Student: What surface does this nanobody cover on its target, an HTH iclR-type domain-containing protein from candidate division MSBL1?

The target: MDKVIDEVLGPLADDYSIRILAATRDDGKTVRKLSRELDIPIATCYRRVKELVDANLLEVVDKKLTQEGKRATVLRTNVSFLQVSFEFEDRELKISIEPSEE

The starting nanobody: QVQLQESGGGLVQSGGSLRLSCAASRNDIILDEMGWYRQAPGNQRELVASITLGGIINYVDSVKGRFTISRDIAENTVYLQMNSLNPEDTAVYYCKGVKKYGFISIIYWGKGTQVTVSS

Co-folded model of the target and the binder:
């Protein structure tokens, strides 16, 4: 299966990735906030965020200074709509992707 | 993923012309079909024009003879030349791209560009 298809279907089959995308729909969030809010182990959360950014489903929208004086990336979902449908009579799988509004 | 970027929208007087462009973000993925849809307030998004990689072109009846779709495959870009515009053409125009992998179709949409035709 082509890499492009895996980049869309892979996250949809992954609970952590879906929850990250949903949690960053309206507001940008840091990885640490996502890890706490969604109860995702921090190392796993970083890895999923990297995969979602590489797939252009999540984007860096800001960098914030933490209380510890370090820079944290702020992430937001790069799509407003993602639909997967299978039409039995046509035997066709459709994946529709709409970008986020700015 | 592929991102589509529209440009060329704006305000134009009735009888005027506009040329829309839509570029895909990846040149290594050749889309099997590209096209334009439009949506006026209160209406559903409707097909305006489409062009396949093989050169098959479709237009909605209301734009035939006035609009011309074309494509630069090497630049992964589709164009819509809109002539003899009238106020009923006022809408947000969305670029659509389709990539087919056998029985799987991936449909990409742009953010849209506003076209406003004044009387």

Tutor: It covers an exposed strand edge and the neighbouring N-terminal helix. Its CDR3 and framework Trp109 pair backbone to backbone with target Leu93, Ile95 and Ile97, while its Gln1 reaches target Val4, Val8 and Ala55. Numbering is sequential along each chain. All structures and mutation effects here are computed predictions, not measurements.

Student: Each step mutates the incumbent, the best nanobody so far. What does Ile104Arg do?

Tutor: It is predicted to diminish binding. Ile104, in CDR3, rests against target Ile5 and Leu93, and with arginine the complex cannot be placed reliably. This design may depend on that hydrophobic contact.

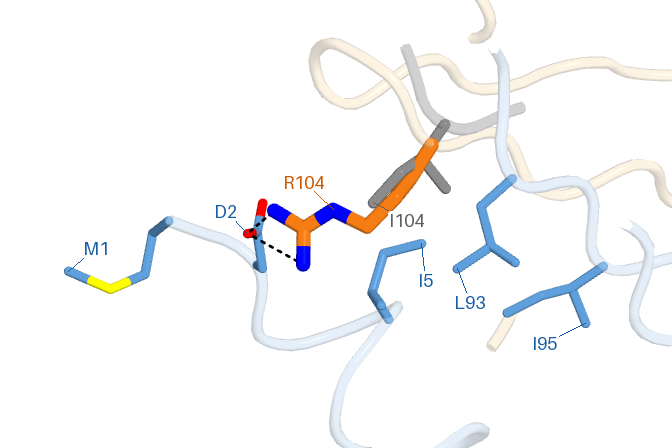
Ile104Arg near target Ile5 and Leu93, with the old side chain gray, the new one orange and target residues blue. Here and below, any dashes link polar atoms that lie close in one sampled model; the text goes by what most predictions agree on, which may be fewer bonds.

Student: What about Ile29Ser + Tyr101Phe + Ser105Thr + Tyr108His?

Tutor: Predicted binding is about the same, so the incumbent stays. Phe101 keeps tyrosine's contacts with target Asp2 and Ile5, suggesting the hydroxyl is dispensable. Thr105 retains the hydrogen bond to target Glu92 and adds packing, His108 only grazes target Ile97, and Ser29 gives up a marginal contact.

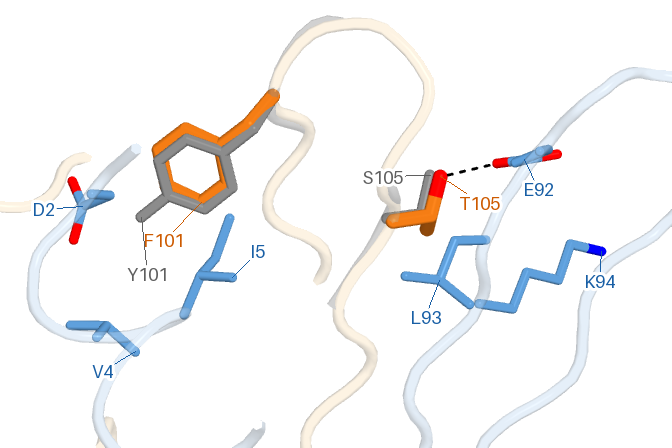
Ser105Thr and Tyr101Phe beside target Asp2, Ile5 and Glu92.

Student: And Ile107His?

Tutor: This variant is expected to be a stronger binder and becomes the incumbent. Histidine keeps the backbone pairing and the contact with target Ser96, and also reaches target Lys94. Binder Ile106 gains packing against target Ile97. A polar ring plausibly suits the lysine and serine better than isoleucine does.

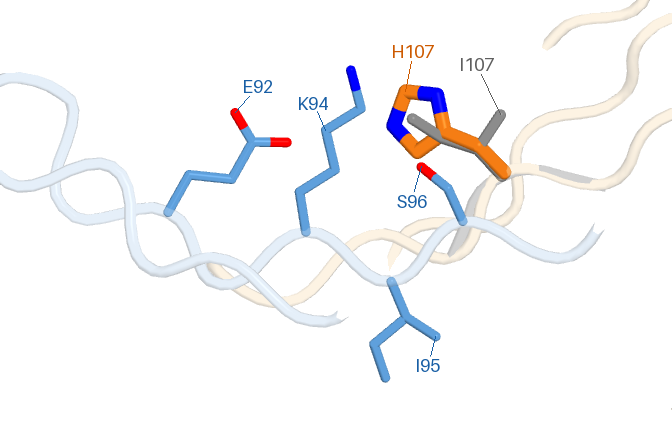
Ile107His beside target Lys94 and Ser96.

Student: How does Phe103Lys fare?

Tutor: Expected binding hardly moves, and the mutation is dropped. Both residues bond through their backbone to target Leu93. Lysine adds a hydrogen bond to target Asp90's backbone and lies against target Glu92, but binder Ser105 loses its bond to that glutamate, perhaps cancelling the gain.

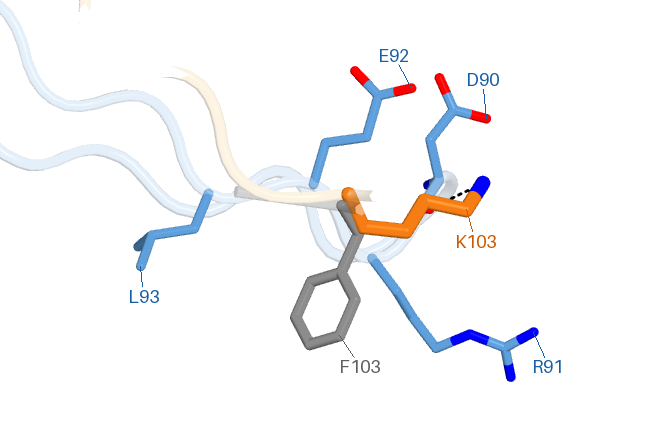
Phe103Lys beside target Asp90, Glu92 and Leu93.

Student: And Ile29Val + Phe103Tyr?

Tutor: The prediction is level again, so neither is kept. Tyr103 adds contact with target Arg91, and Val29, in CDR1, no longer brushes target Val4. Binder Arg26 gains a salt bridge to target Glu7, so extra contacts need not mean a predicted benefit.

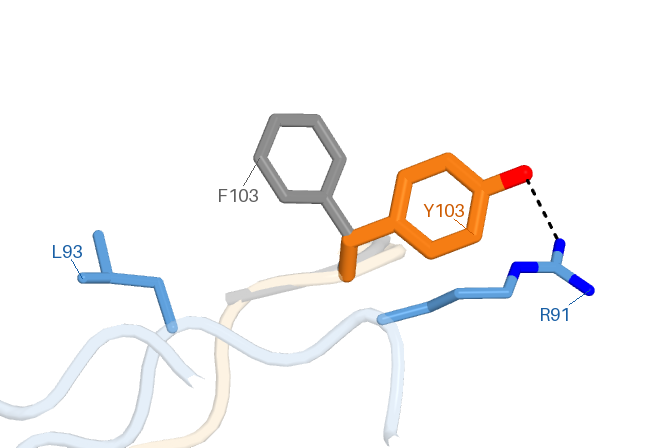
Phe103Tyr beside target Arg91 and Leu93.

Student: What comes of Asn58Glu + His107Ile?

Tutor: The pair is predicted to diminish binding. Position 58, in CDR2, has no lasting target contact either way. Restoring isoleucine removes the contact with target Lys94, and binder Ile106 leaves target Ile97, so undoing the earlier gain is the likely cause.

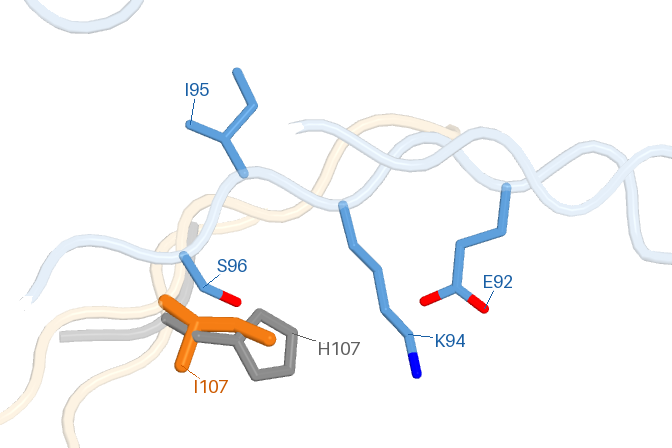
His107Ile beside target Lys94 and Ser96.

Student: What about Lys99Tyr + Phe103Lys?

Tutor: This step is predicted to boost binding greatly, and both mutations join the incumbent. Lys99 has no steady partner, whereas Tyr99 hydrogen-bonds to target Asp2 and packs against Asp2, Val4 and Ile5. Binder Ile29 and Ile106 also settle against target Val4, and Lys103 meets target Glu92. Since Phe103Lys alone is neutral, the tyrosine probably drives the gain by gripping the start of the helix.

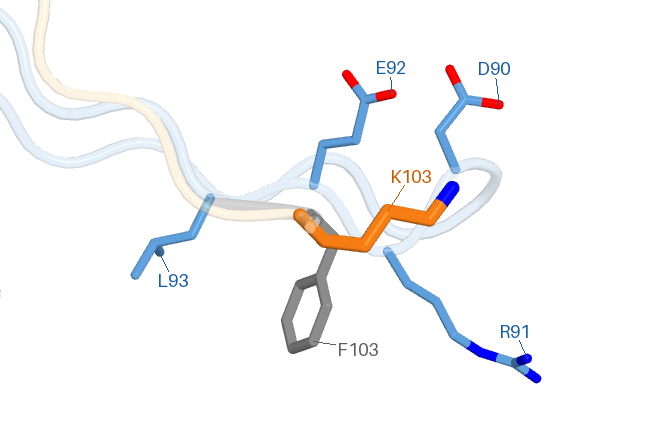
Phe103Lys near target Arg91, Glu92 and Leu93.

Student: What does Ile104Arg do in this background?

Tutor: Predicted binding is essentially unchanged, so isoleucine stays. Arginine keeps the contacts with target Ile5 and Leu93, presumably through its hydrocarbon stem. The better anchored interface may now tolerate a mutation that unsettles the starting design.

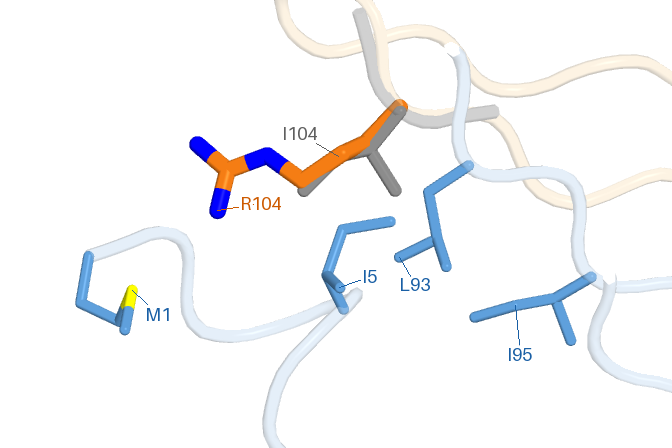
Ile104Arg beside target Ile5, Leu93 and Ile95.

Student: And His107Leu + Tyr108Arg?

Tutor: That is expected to be a weaker binder. Leu107 touches target Ser96 in place of Lys94. Arg108 still meets target Ile97 and bonds to the backbone of target Ala55 and Asn56, but binder Gln1 loses its own bonds there. Either mutation could be responsible.

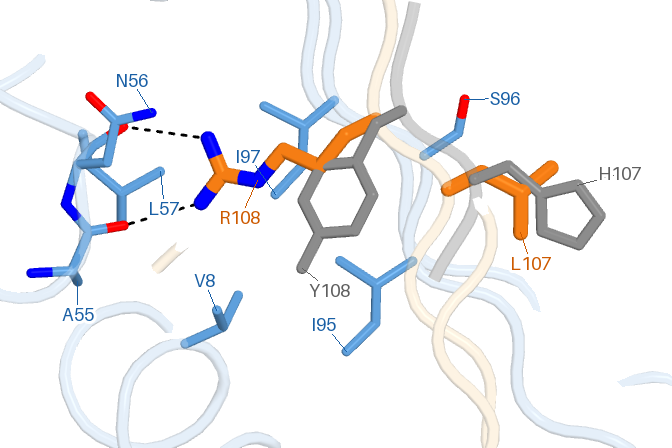
His107Leu + Tyr108Arg near target Ala55, Asn56, Ser96 and Ile97.

Student: How about Ser105Asn + Ile106Gln?

Tutor: Together they are predicted to diminish binding sharply. Asn105 gains a hydrogen bond to target Glu92, but Gln106 loses target Val4, and binder Gln1 loses its helix contacts. Ile106 sits among target Val4, Ile5, Ile95 and Ile97, where burying a polar amide is probably costly, though the mutations are not separated.

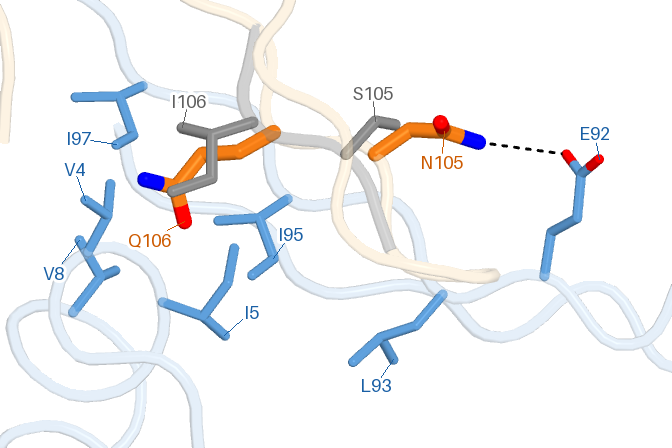
Ser105Asn + Ile106Gln among target Val4, Ile5, Glu92, Ile95 and Ile97.

Student: What happens with Tyr101Leu + His107Ile?

Tutor: A weaker binder is expected. Leu101 preserves the contacts with target Asp2 and Ile5, while Ile107 again gives up target Lys94. That fits a preference for histidine, without clearing the leucine.

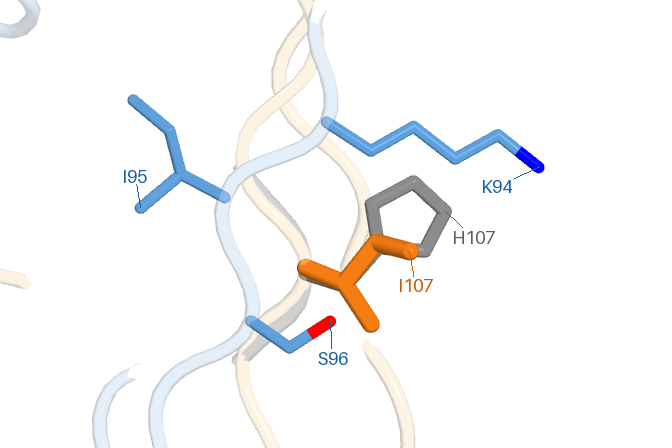
His107Ile near target Lys94, Ile95 and Ser96.

Student: And Asp28Ser + Ile30Arg + Lys100Ser + Ile104Arg?

Tutor: This set is predicted to boost binding, and all four are carried forward. Positions 28, 30 and 100 have no stable target contact before or after. Arg104 keeps target Ile5 but loses Leu93, while binder Lys103 gains target Arg91 and the Asp90 backbone. Lys103 makes those same gains with the neutral Ile104Arg alone, so the contacts do not explain the improvement.

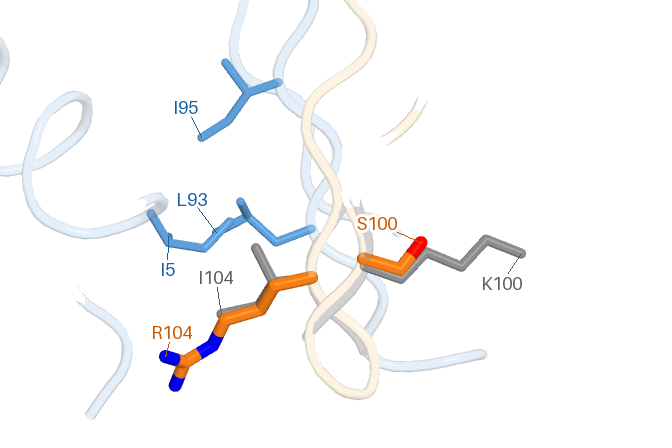
Ile104Arg and Lys100Ser with target Ile5, Leu93 and Ile95.

Student: What about Tyr99Phe + Tyr101Arg + Ser105Asn + Tyr108Leu?

Tutor: It is expected to be a much weaker binder, with no trustworthy pose to inspect. The three tyrosines normally touch target Asp2, Val4, Ile5 and Ile97 between them. Phenylalanine lacks the hydroxyl for bonding to that aspartate, but no single mutation can be blamed.

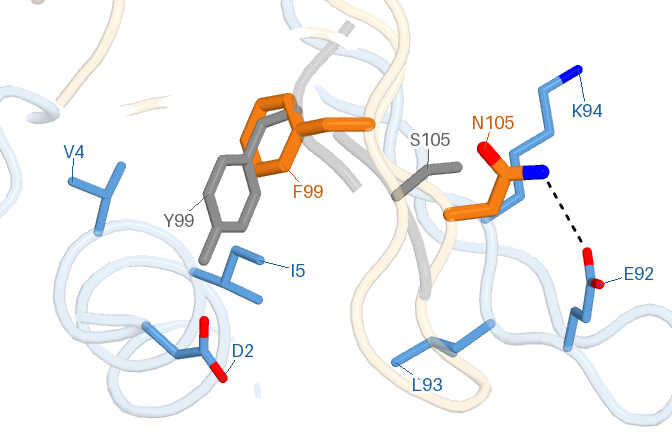
Ser105Asn and Tyr99Phe with target Asp2, Val4 and Glu92.

Student: And Tyr99Arg + Ser105Tyr?

Tutor: Binding is predicted to diminish greatly. Arg99 forms a salt bridge with target Asp2 and keeps Val4 but loses Ile5. Tyr105 maintains the strand pairing and leans on target Glu92. Charge pairing may be a poor substitute for the ring's packing, although bulk at 105 could also hurt.

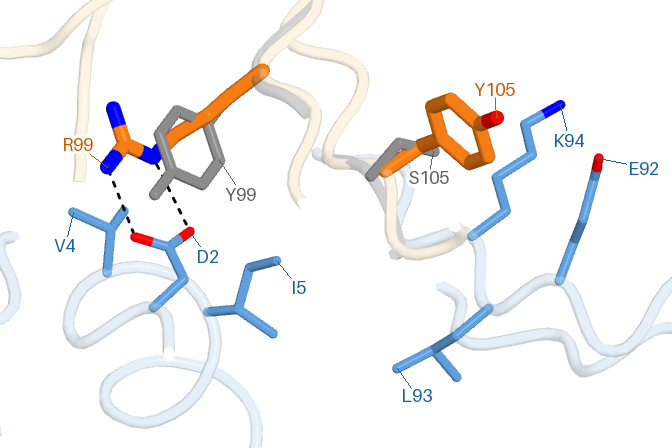
Tyr99Arg + Ser105Tyr near target Asp2, Val4, Ile5 and Glu92.

Student: What does Tyr99Trp do alone?

Tutor: It is predicted to diminish binding. Tryptophan still covers target Val4 and Ile5 but loses both the packing and the hydrogen bond at target Asp2. New salt bridges, from binder Arg104 to target Asp2 and binder Lys111 to target Glu102, apparently do not compensate.

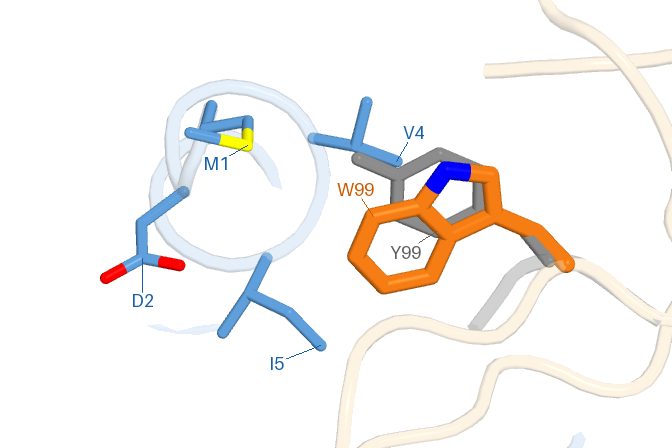
Tyr99Trp beside target Asp2, Val4 and Ile5.

Student: How does Tyr99Asp + Lys103Pro + Arg104Ser + Ser105Ala fare?

Tutor: A far weaker binder is expected, and its placement is too uncertain to assign contacts. Asp99 would put negative charge near target Asp2, and proline lacks the backbone NH that can serve in pairing with target Leu93. Both are only possible explanations among four simultaneous mutations.

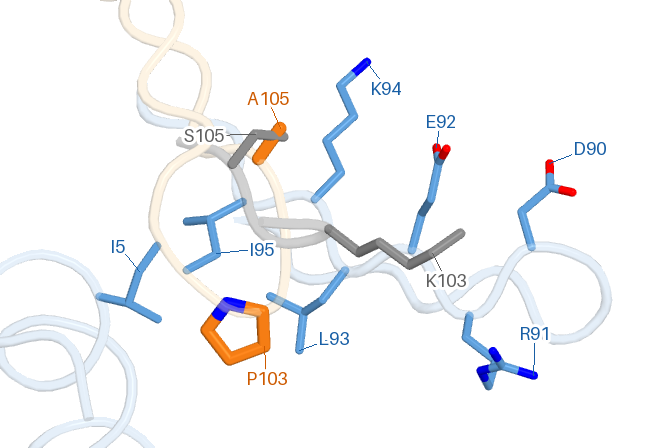
Lys103Pro and Ser105Ala laid onto the earlier design's pose, near target Glu92 and Leu93.

Student: And Tyr99Ile?

Tutor: This single mutation is predicted to diminish binding severely. Isoleucine loses target Asp2, Val4 and Ile5 and merely skims Met1, while binder Gln1 loses its hold on the helix. Hydrophobicity alone seems insufficient without an aromatic ring's reach and shape.

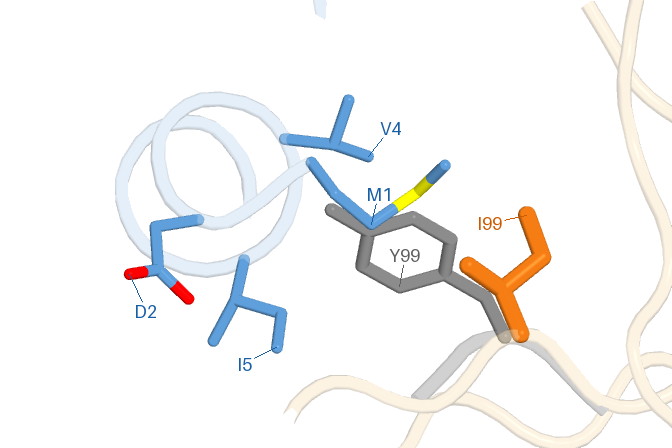
Tyr99Ile near target Met1, Asp2, Val4 and Ile5.

Student: What about Tyr101Lys + Arg104Asn + His107Tyr + Tyr108Asn?

Tutor: The variant is expected to be a weaker binder. Lys101, Asn104 and Tyr107 keep contact with target Asp2, Ile5 and Lys94 respectively. Asn108 scarcely reaches target Ile97, and binder Gln1 loses its bonds to target Val4 and Glu7. Those losses may matter, but the cause is not isolated.

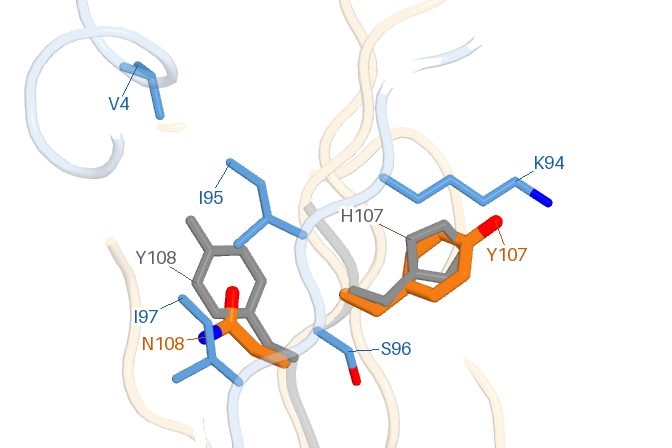
His107Tyr and Tyr108Asn near target Lys94 and Ile97.

Student: And Lys103Phe + Arg104Ile?

Tutor: Restoring these starting residues is predicted to diminish binding. Phe103 packs against target Phe86 and Leu93, and Ile104 regains that leucine, but lysine's contacts with target Asp90, Arg91 and Glu92 disappear. The positive pair may suit this acidic neighbourhood, although neither mutation helps when introduced alone.

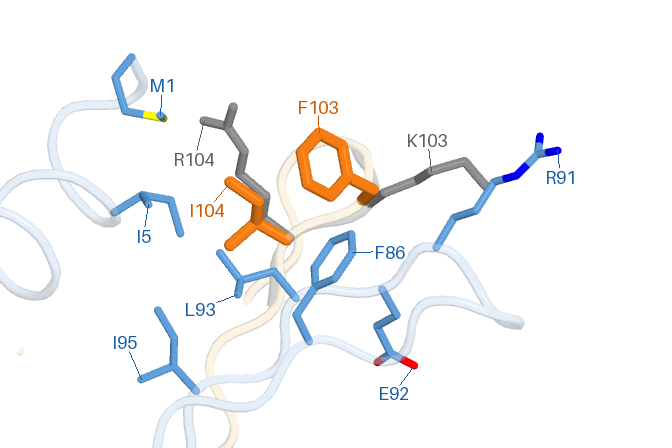
Lys103Phe + Arg104Ile near target Ile5, Phe86, Glu92 and Leu93.

Student: Which design comes out best overall?

Tutor: The one carrying Asp28Ser + Ile30Arg + Lys99Tyr + Lys100Ser + Phe103Lys + Ile104Arg + Ile107His. It is expected to be a much stronger binder than the start, with a confidently modelled interface.

Its sequence: QVQLQESGGGLVQSGGSLRLSCAASRNSIRLDEMGWYRQAPGNQRELVASITLGGIINYVDSVKGRFTISRDIAENTVYLQMNSLNPEDTAVYYCKGVYSYGKRSIHYWGKGTQVTVSS

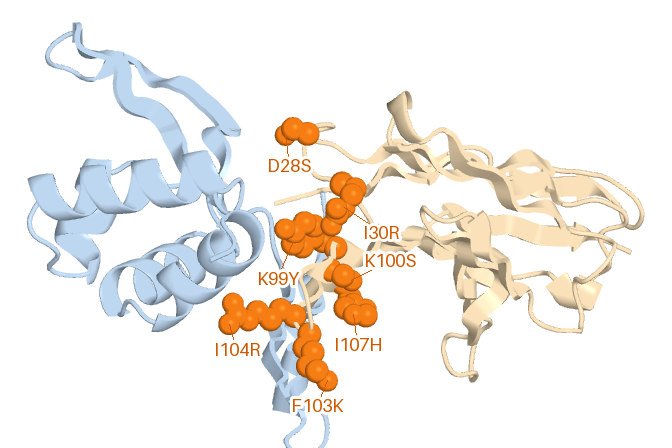
The whole final complex, target pale blue and binder pale orange, with side chains that differ from the start as orange spheres.

Student: So what does this target want from a binder?

Tutor: The predictions favor a CDR3 that pairs with the backbone of target Leu93, Ile95 and Ile97 while holding the adjacent helix. The clearest preference is tyrosine at binder position 99, combining a hydrogen bond to target Asp2 with packing on Val4 and Ile5. Histidine at 107 is favored beside target Lys94.

Combined mutations suggest, less firmly, keeping hydrophobic Ile106 between helix and strand, a ring at 108 near target Ile97, the Lys103 and Arg104 pair, a small residue at 105, and the contacts of binder Gln1. The predictions argue against replacing Tyr99, putting an aliphatic residue at 107 or a polar one at 106, and counting on new salt bridges to repay lost packing.